Student: What is the target, and where is its site?

Tutor: It is the small ribosomal subunit protein bS6 from Spirochaetaceae. The site spans a face of strands, with neighboring loops and part of a helix.

Student: The target sequence is MRTYEAACVFKAEEEKYQASREEVLKVLKELGAESIKEHDMAVRTLAYQIEGELQAHYLVFEFKMDPASAHQIEDRVKYFDDLLRILVTRQDD

The starting binder is NEEEKEFFKAFRKYIRKKIKNGNIINSDFDISPEDLQLLFALFYRLNARKLKLSAEEAEKYLKAFIKRLEEQ

The predicted pose of the binder on its target:
Amino acid sequence: MRTYEAACVFKAEEEKYQASREEVLKVLKELGAESIKEHDMAVRTLAYQIEGELQAHYLVFEFKMDPASAHQIEDRVKYFDDLLRILVTRQDD
Amino acid sequence: NEEEKEFFKAFRKYIRKKIKNGNIINSDFDISPEDLQLLFALFYRLNARKLKLSAEEAEKYLKAFIKRLEEQ
Repeated sequence: MRTYEAACVFKAEEEKYQASREEVLKVLKELGAESIKEHDMAVRTLAYQIEGELQAHYLVFEFKMDPASAHQIEDRVKYFDDLLRILVTRQDD
Repeated sequence: NEEEKEFFKAFRKYIRKKIKNGNIINSDFDISPEDLQLLFALFYRLNARKLKLSAEEAEKYLKAFIKRLEEQ
């Protein structure tokens, strides 16, 4: 088990954000994430536009997960239409 | 501006450490403007108190950082 952070950028519309947030959270749980914390950074103007969006809802998930499972996160979420982008990092040991 | 230079130095160091340690898990990661703003979100959460930057100041410096990379 290692500690990971997933920076997520969702569409800013509240209903789209909440639905896609729940989709990502479900994937994390299915992959065995433990001690999940959510750090809501709110709707922000993007410094660089993504898929034509000028604003996005930023959320960071912090969780513990097996490294092999953590490498599956991107593929499991890449087709969620309202998740604009995700970046997964491992905390330093 | 010295505050901006301090920010660039700290953020470059954070990026280099993550790459050196193999801590960016995305399979096709390169350093794009899109990915940098997500990586910055992680950096800011860990370093905001130490850097004494407001969210507005940090966003301004991030835009400047991305612009300088595009000019290279």

How are mutations judged?

Tutor: Each round is compared with the baseline, the best binder so far. All structures and binding effects are computer predictions, not measurements.

Student: What happens with A41R, R45F and L46V?

Tutor: They rank worse. In binder helix 2, Phe45 loses arginine's hydrogen bond to target His39 and its packing against Val60. The new Arg41 brings positive charge near target Arg44. Either could hurt.

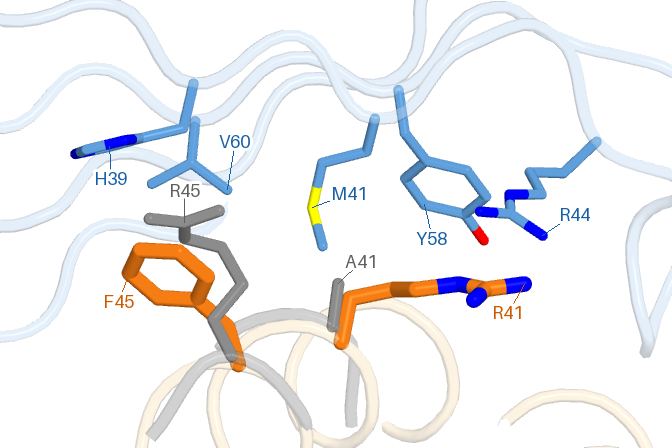
R45F and A41R near target His39 and Arg44, with old side chains gray, new ones orange and target residues blue. Here and below, any dashes link polar atoms that lie close in one sampled model; the text follows the consensus of the predictions, so the two can differ.

Student: And I25V?

Tutor: It is computed to be favorable and becomes the baseline. This binder loop residue keeps its backbone hydrogen bond to target Val88 and its packing against Tyr4, His71 and Val88, and adds Thr89. The shorter branched side chain may fit more snugly.

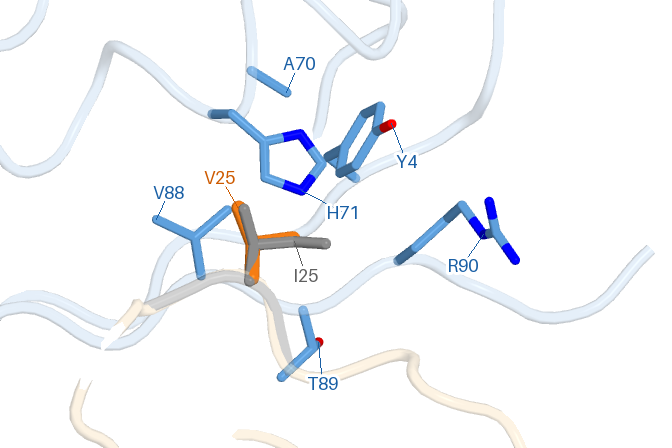
I25V with target Tyr4, His71, Val88 and Thr89.

Student: What about A41L?

Tutor: That scores below the baseline. Binder Ala41 rests against target Met41 and Tyr58, and leucine also reaches Val60. Extra contact brings no benefit, perhaps because space is tight.

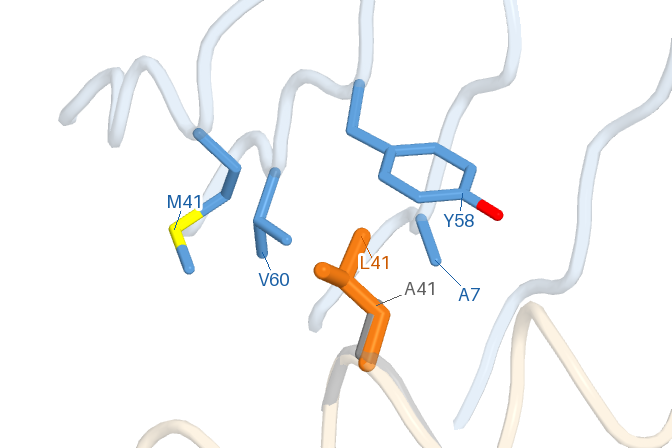
A41L with target Met41, Tyr58 and Val60.

Student: How do K18V, S27Y, Q37F and R45I fare?

Tutor: They are predicted to be severely damaging, leaving no reliable binding arrangement. The original side chains all make hydrogen bonds: binder Lys18 to the target's Arg90 backbone, Ser27 to Glu74, Gln37 to the Ala47 and Tyr48 backbone, and Arg45 to His39. The greasier replacements probably cannot reproduce these.

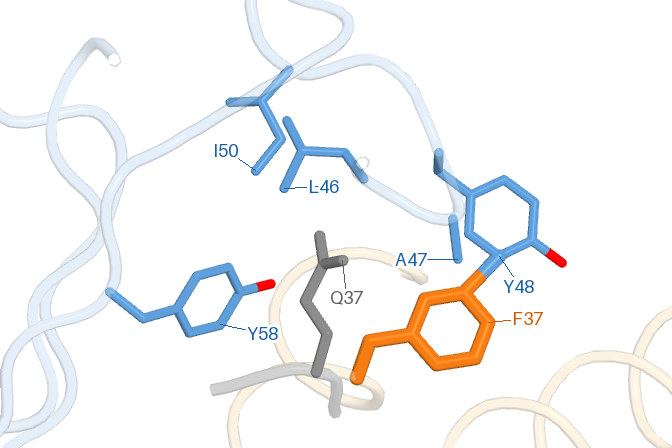
Q37F with target Ala47 and Tyr48.

Student: And K18L, N23H, E56Q and L62W?

Tutor: The set ranks worse. Binder Leu18 trades a hydrogen bond to the target's Arg90 backbone for packing on Thr89. Binder His23 holds on to target Arg90 but loses the hydrogen bond to Asp92, as does binder Asn21. Binder Trp62 shifts from target Ala47 to Arg44 and Tyr58. The lost polar contacts may outweigh the new packing.

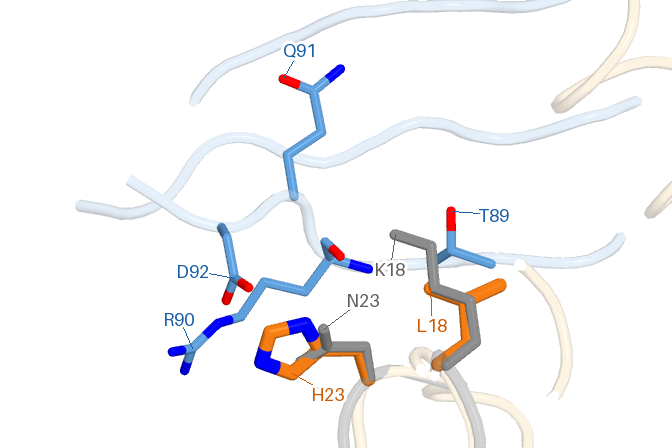
N23H and K18L with target Thr89, Arg90 and Asp92.

Student: What does E56D do?

Tutor: It is predicted to be tolerated, ranking about level, so the baseline stays. Neither acid at this helix 3 position touches the target consistently. Binder Lys17 loses its salt bridge to target Asp92 without apparent cost.

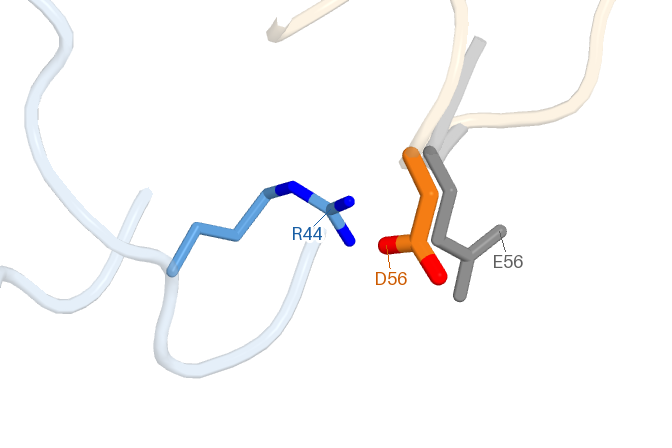
E56D with target Arg44.

Student: How about Q37R, A55R and E56Y?

Tutor: These score far below the baseline. Binder Arg37 abandons glutamine's hydrogen bonds to the target's Ala47 and Tyr48 backbone and lies against Tyr58 instead. Binder Arg55 sits beside target Arg44, where repulsion could add to the damage.

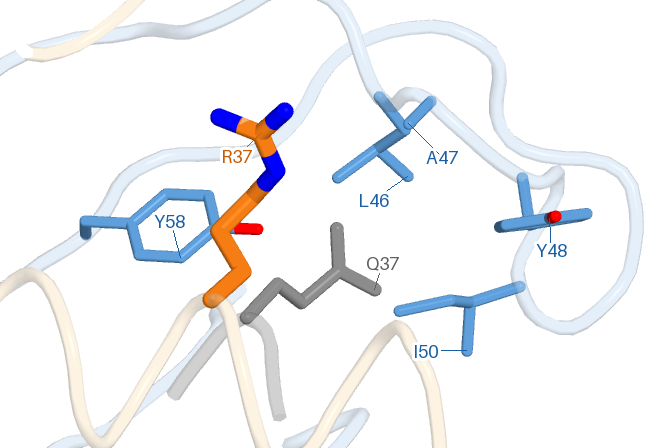
Q37R with target Ala47, Tyr48 and Tyr58.

Student: And R45N alone?

Tutor: It is predicted to destabilize the complex. Binder Arg45 forms salt bridges with target Glu5 and Glu62, hydrogen bonds to His39 and packs on Val60. Asparagine only rests against His39, apparently lacking the necessary reach and charge.

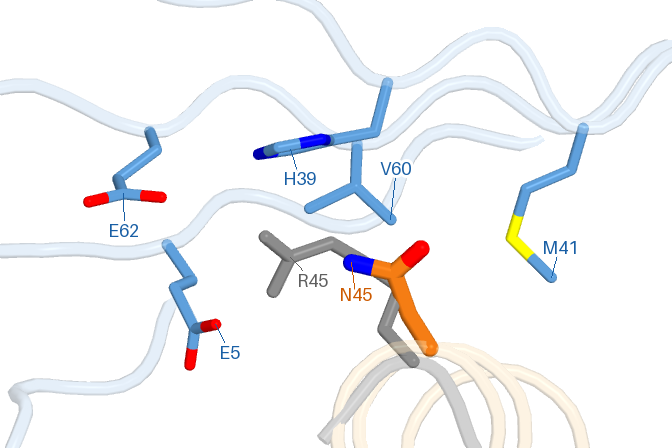
R45N with target Glu5, His39, Val60 and Glu62.

Student: What if R45N comes with N26T, Y61F and E70L?

Tutor: That also ranks worse. Beyond the losses at position 45, binder Thr26 gives up asparagine's hydrogen bonds to target Glu74 and the Ile86 and Val88 backbone, retaining only packing on Leu87. Since R45N is unfavorable by itself, the cost of N26T is unclear.

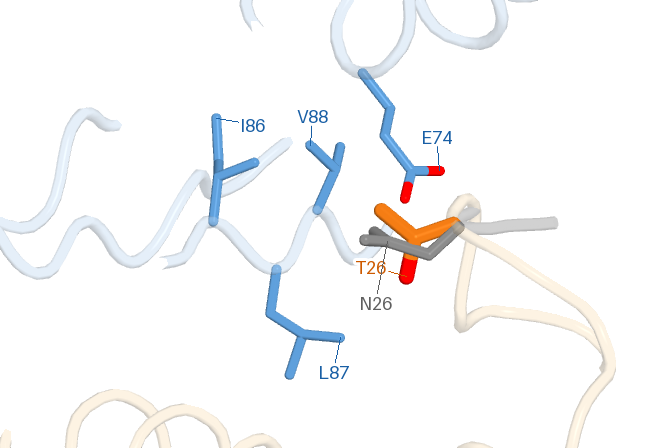
N26T with target Glu74, Ile86, Leu87 and Val88.

Student: What about N23V, A55W and E59K?

Tutor: Together they score above the baseline and are carried forward. In binder helix 3, Trp55 lies against target Arg44 and Tyr58 and hydrogen bonds to the Thr45 backbone, while Lys59 bonds to Thr45 and touches Ala47. Their predecessors hardly reach the target, so this added surface may explain the gain. Binder Val23 loses its side-chain hydrogen bonds but keeps backbone pairing with target Arg90.

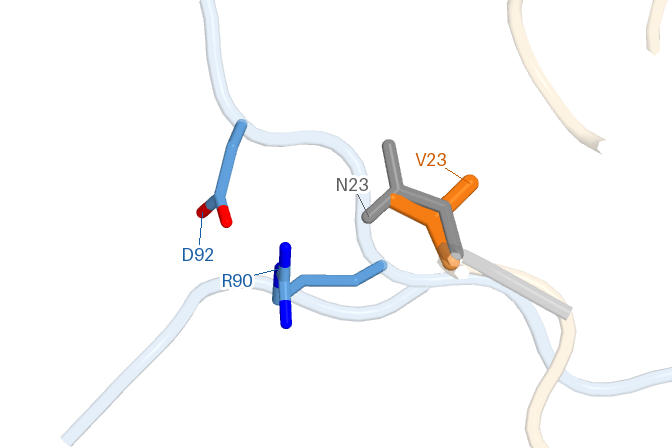
N23V with target Arg90 and Asp92.

Student: And Q37P, L38Q and L62I?

Tutor: They are computed to be strongly unfavorable, and no trustworthy complex emerges. Binder Leu38 normally nestles among target Ala7, Val9, Arg85, Ile86 and Leu87, a largely nonpolar patch that probably suits glutamine poorly. Proline removes binder Gln37's hydrogen bonds and may distort helix 2.

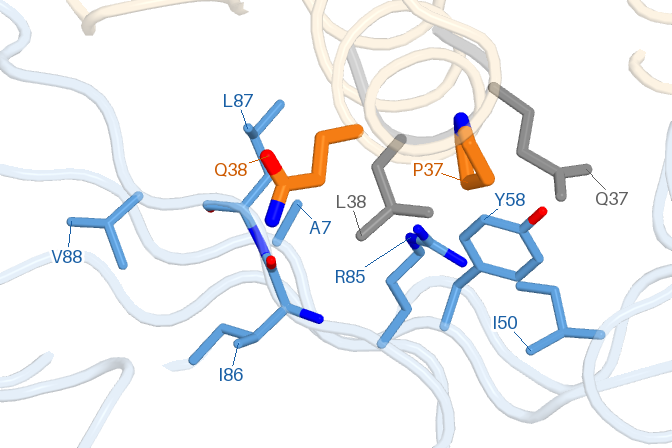
L38Q and Q37P, overlaid on the baseline's pose, with target Ala7, Tyr58 and Leu87.

Student: How do K17Q, L39K and R45K turn out?

Tutor: They rank far worse, with the binder's placement uncertain. Binder Lys39 puts charge where leucine covers target Leu87. Lys45 stays positive but lacks arginine's broad hydrogen-bonding tip for target Glu5. Either might be responsible, whereas binder Lys17 has no stable contact to lose.

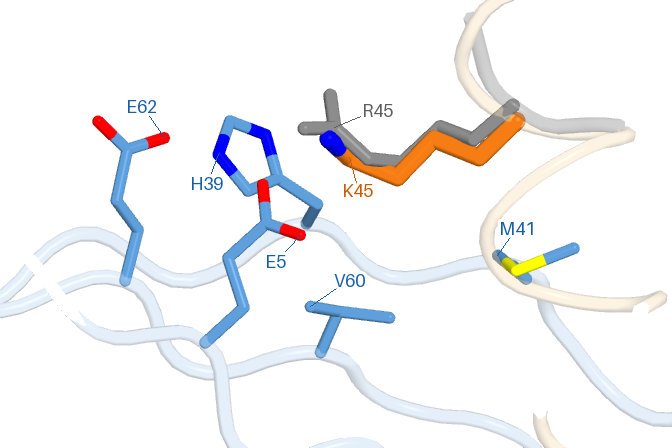
R45K with target Glu5, His39 and Glu62.

Student: What about V25F, E34Q, Q37H and L38T?

Tutor: The prediction is that they greatly destabilize the complex. Binder Phe25 leaves the spot beside target Tyr4 and His71, and the loop loses its backbone pairing with target Val88 and Arg90. Binder Thr38 keeps only target Leu87, and binder His37 loses glutamine's hydrogen bonds. Several anchors seem to give way together.

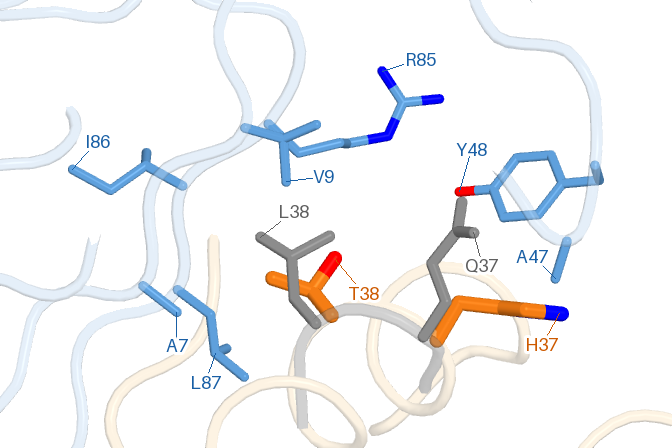
L38T and Q37H with target Ala7, Val9, Tyr48 and Leu87.

Student: And D28I, L38A, L42M and E56V?

Tutor: They score far below the baseline, without a dependable pose. Alanine probably leaves a hollow where binder Leu38 sits, and methionine may alter binder Leu42's fit against target Glu5, Ala7 and Val60. Binder Glu56's hydrogen-bonding side chain, beside target Thr45, goes too.

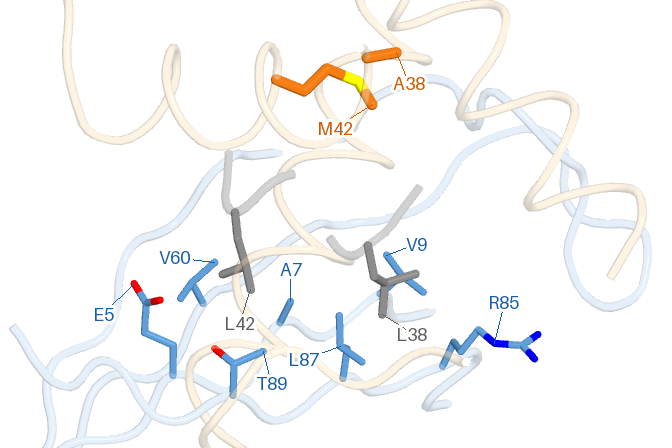
L38A and L42M, overlaid on the baseline's pose, with target Ala7, Val9 and Val60.

Student: What do K17L, V23A, L39V and A41P do?

Tutor: They are predicted to be tolerated, with about the same rank, and are not kept. Binder Ala23 still pairs with target Arg90, binder Val39 still covers target Leu87, and compact Pro41 retains alanine's contacts. Binder Glu34 and Asp35 let go of target Arg85, which suggests those contacts are dispensable here.

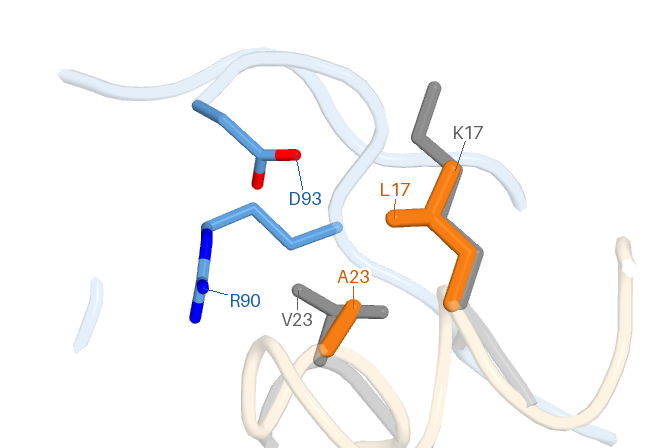
V23A and K17L with target Arg90 and Asp93.

Student: And N21K, V23L, D28S and Y44M?

Tutor: This combination is predicted to be advantageous and becomes the baseline. Binder Lys21 gains a salt bridge to target Asp92, which binder Leu23 also packs against. Binder Ser28 replaces a negative charge near target Glu74 with a hydrogen bond, while binder Met44 makes no lasting contact. Better charge matching is plausible, though no mutation is isolated.

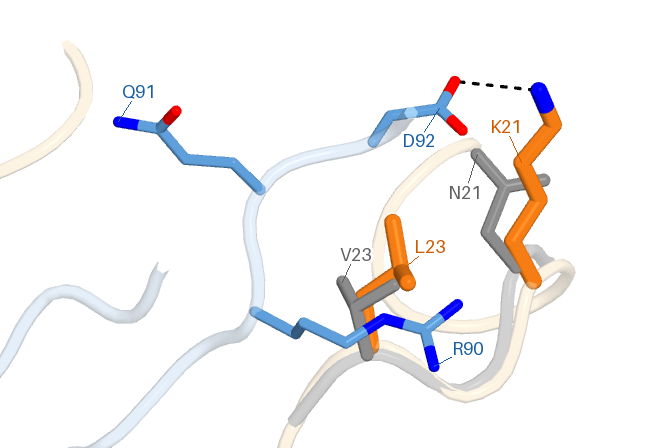
V23L and N21K with target Arg90 and Asp92.

Student: How about S28R, L42I and R45Y?

Tutor: They rank far worse. Binder Arg28 gains a salt bridge to target Glu74, but binder Tyr45 loses those to target Glu5 and Glu62, managing only a hydrogen bond to the latter. Binder Ile42 loses target Val60. The losses along helix 2 probably dominate.

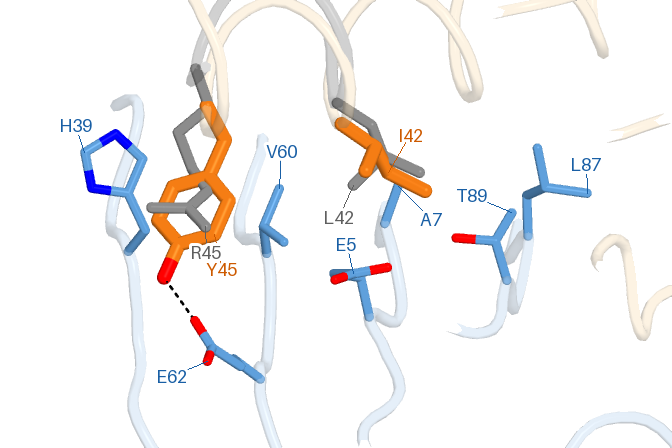
R45Y and L42I with target Glu5, His39, Val60 and Glu62.

Student: Which design is best overall?

Tutor: The one carrying N21K, N23L, I25V, D28S, Y44M, A55W and E59K. It ranks far better than the start, with a confidently predicted interface.

Its sequence is NEEEKEFFKAFRKYIRKKIKKGLIVNSSFDISPEDLQLLFALFMRLNARKLKLSWEEAKKYLKAFIKRLEEQ

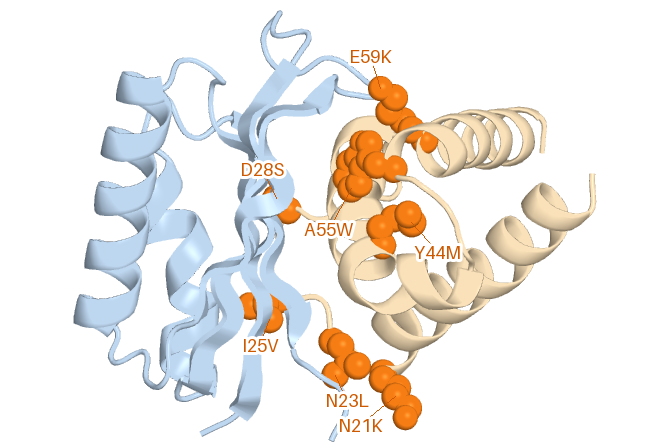
The final complex, with the target pale blue, the binder pale orange and changed side chains as orange spheres.

Student: What does this target want from a binder?

Tutor: In binder helix 2, the predictions favor leucines at 38 and 42 against the target's strands, a nonpolar residue at 39 and a compact one at 41. They favor Arg45 for target Glu5 and Glu62, and Gln37 for the target's Ala47 and Tyr48 backbone.

In the binder loop, they favor backbone pairing with target Val88 and Arg90, valine at 25, and small hydrogen-bonding side chains at 26 to 28 facing target Glu74. Binder Lys21 near target Asp92, and Trp55 and Lys59 near target Thr45, also appear useful, though that evidence comes from grouped mutations.

The clearest things to avoid are bulk at binder position 41 and the loss of Arg45. Grouped mutations also argue against shrinking Leu38 or making it polar, replacing Gln37, and putting positive charge beside target Arg44.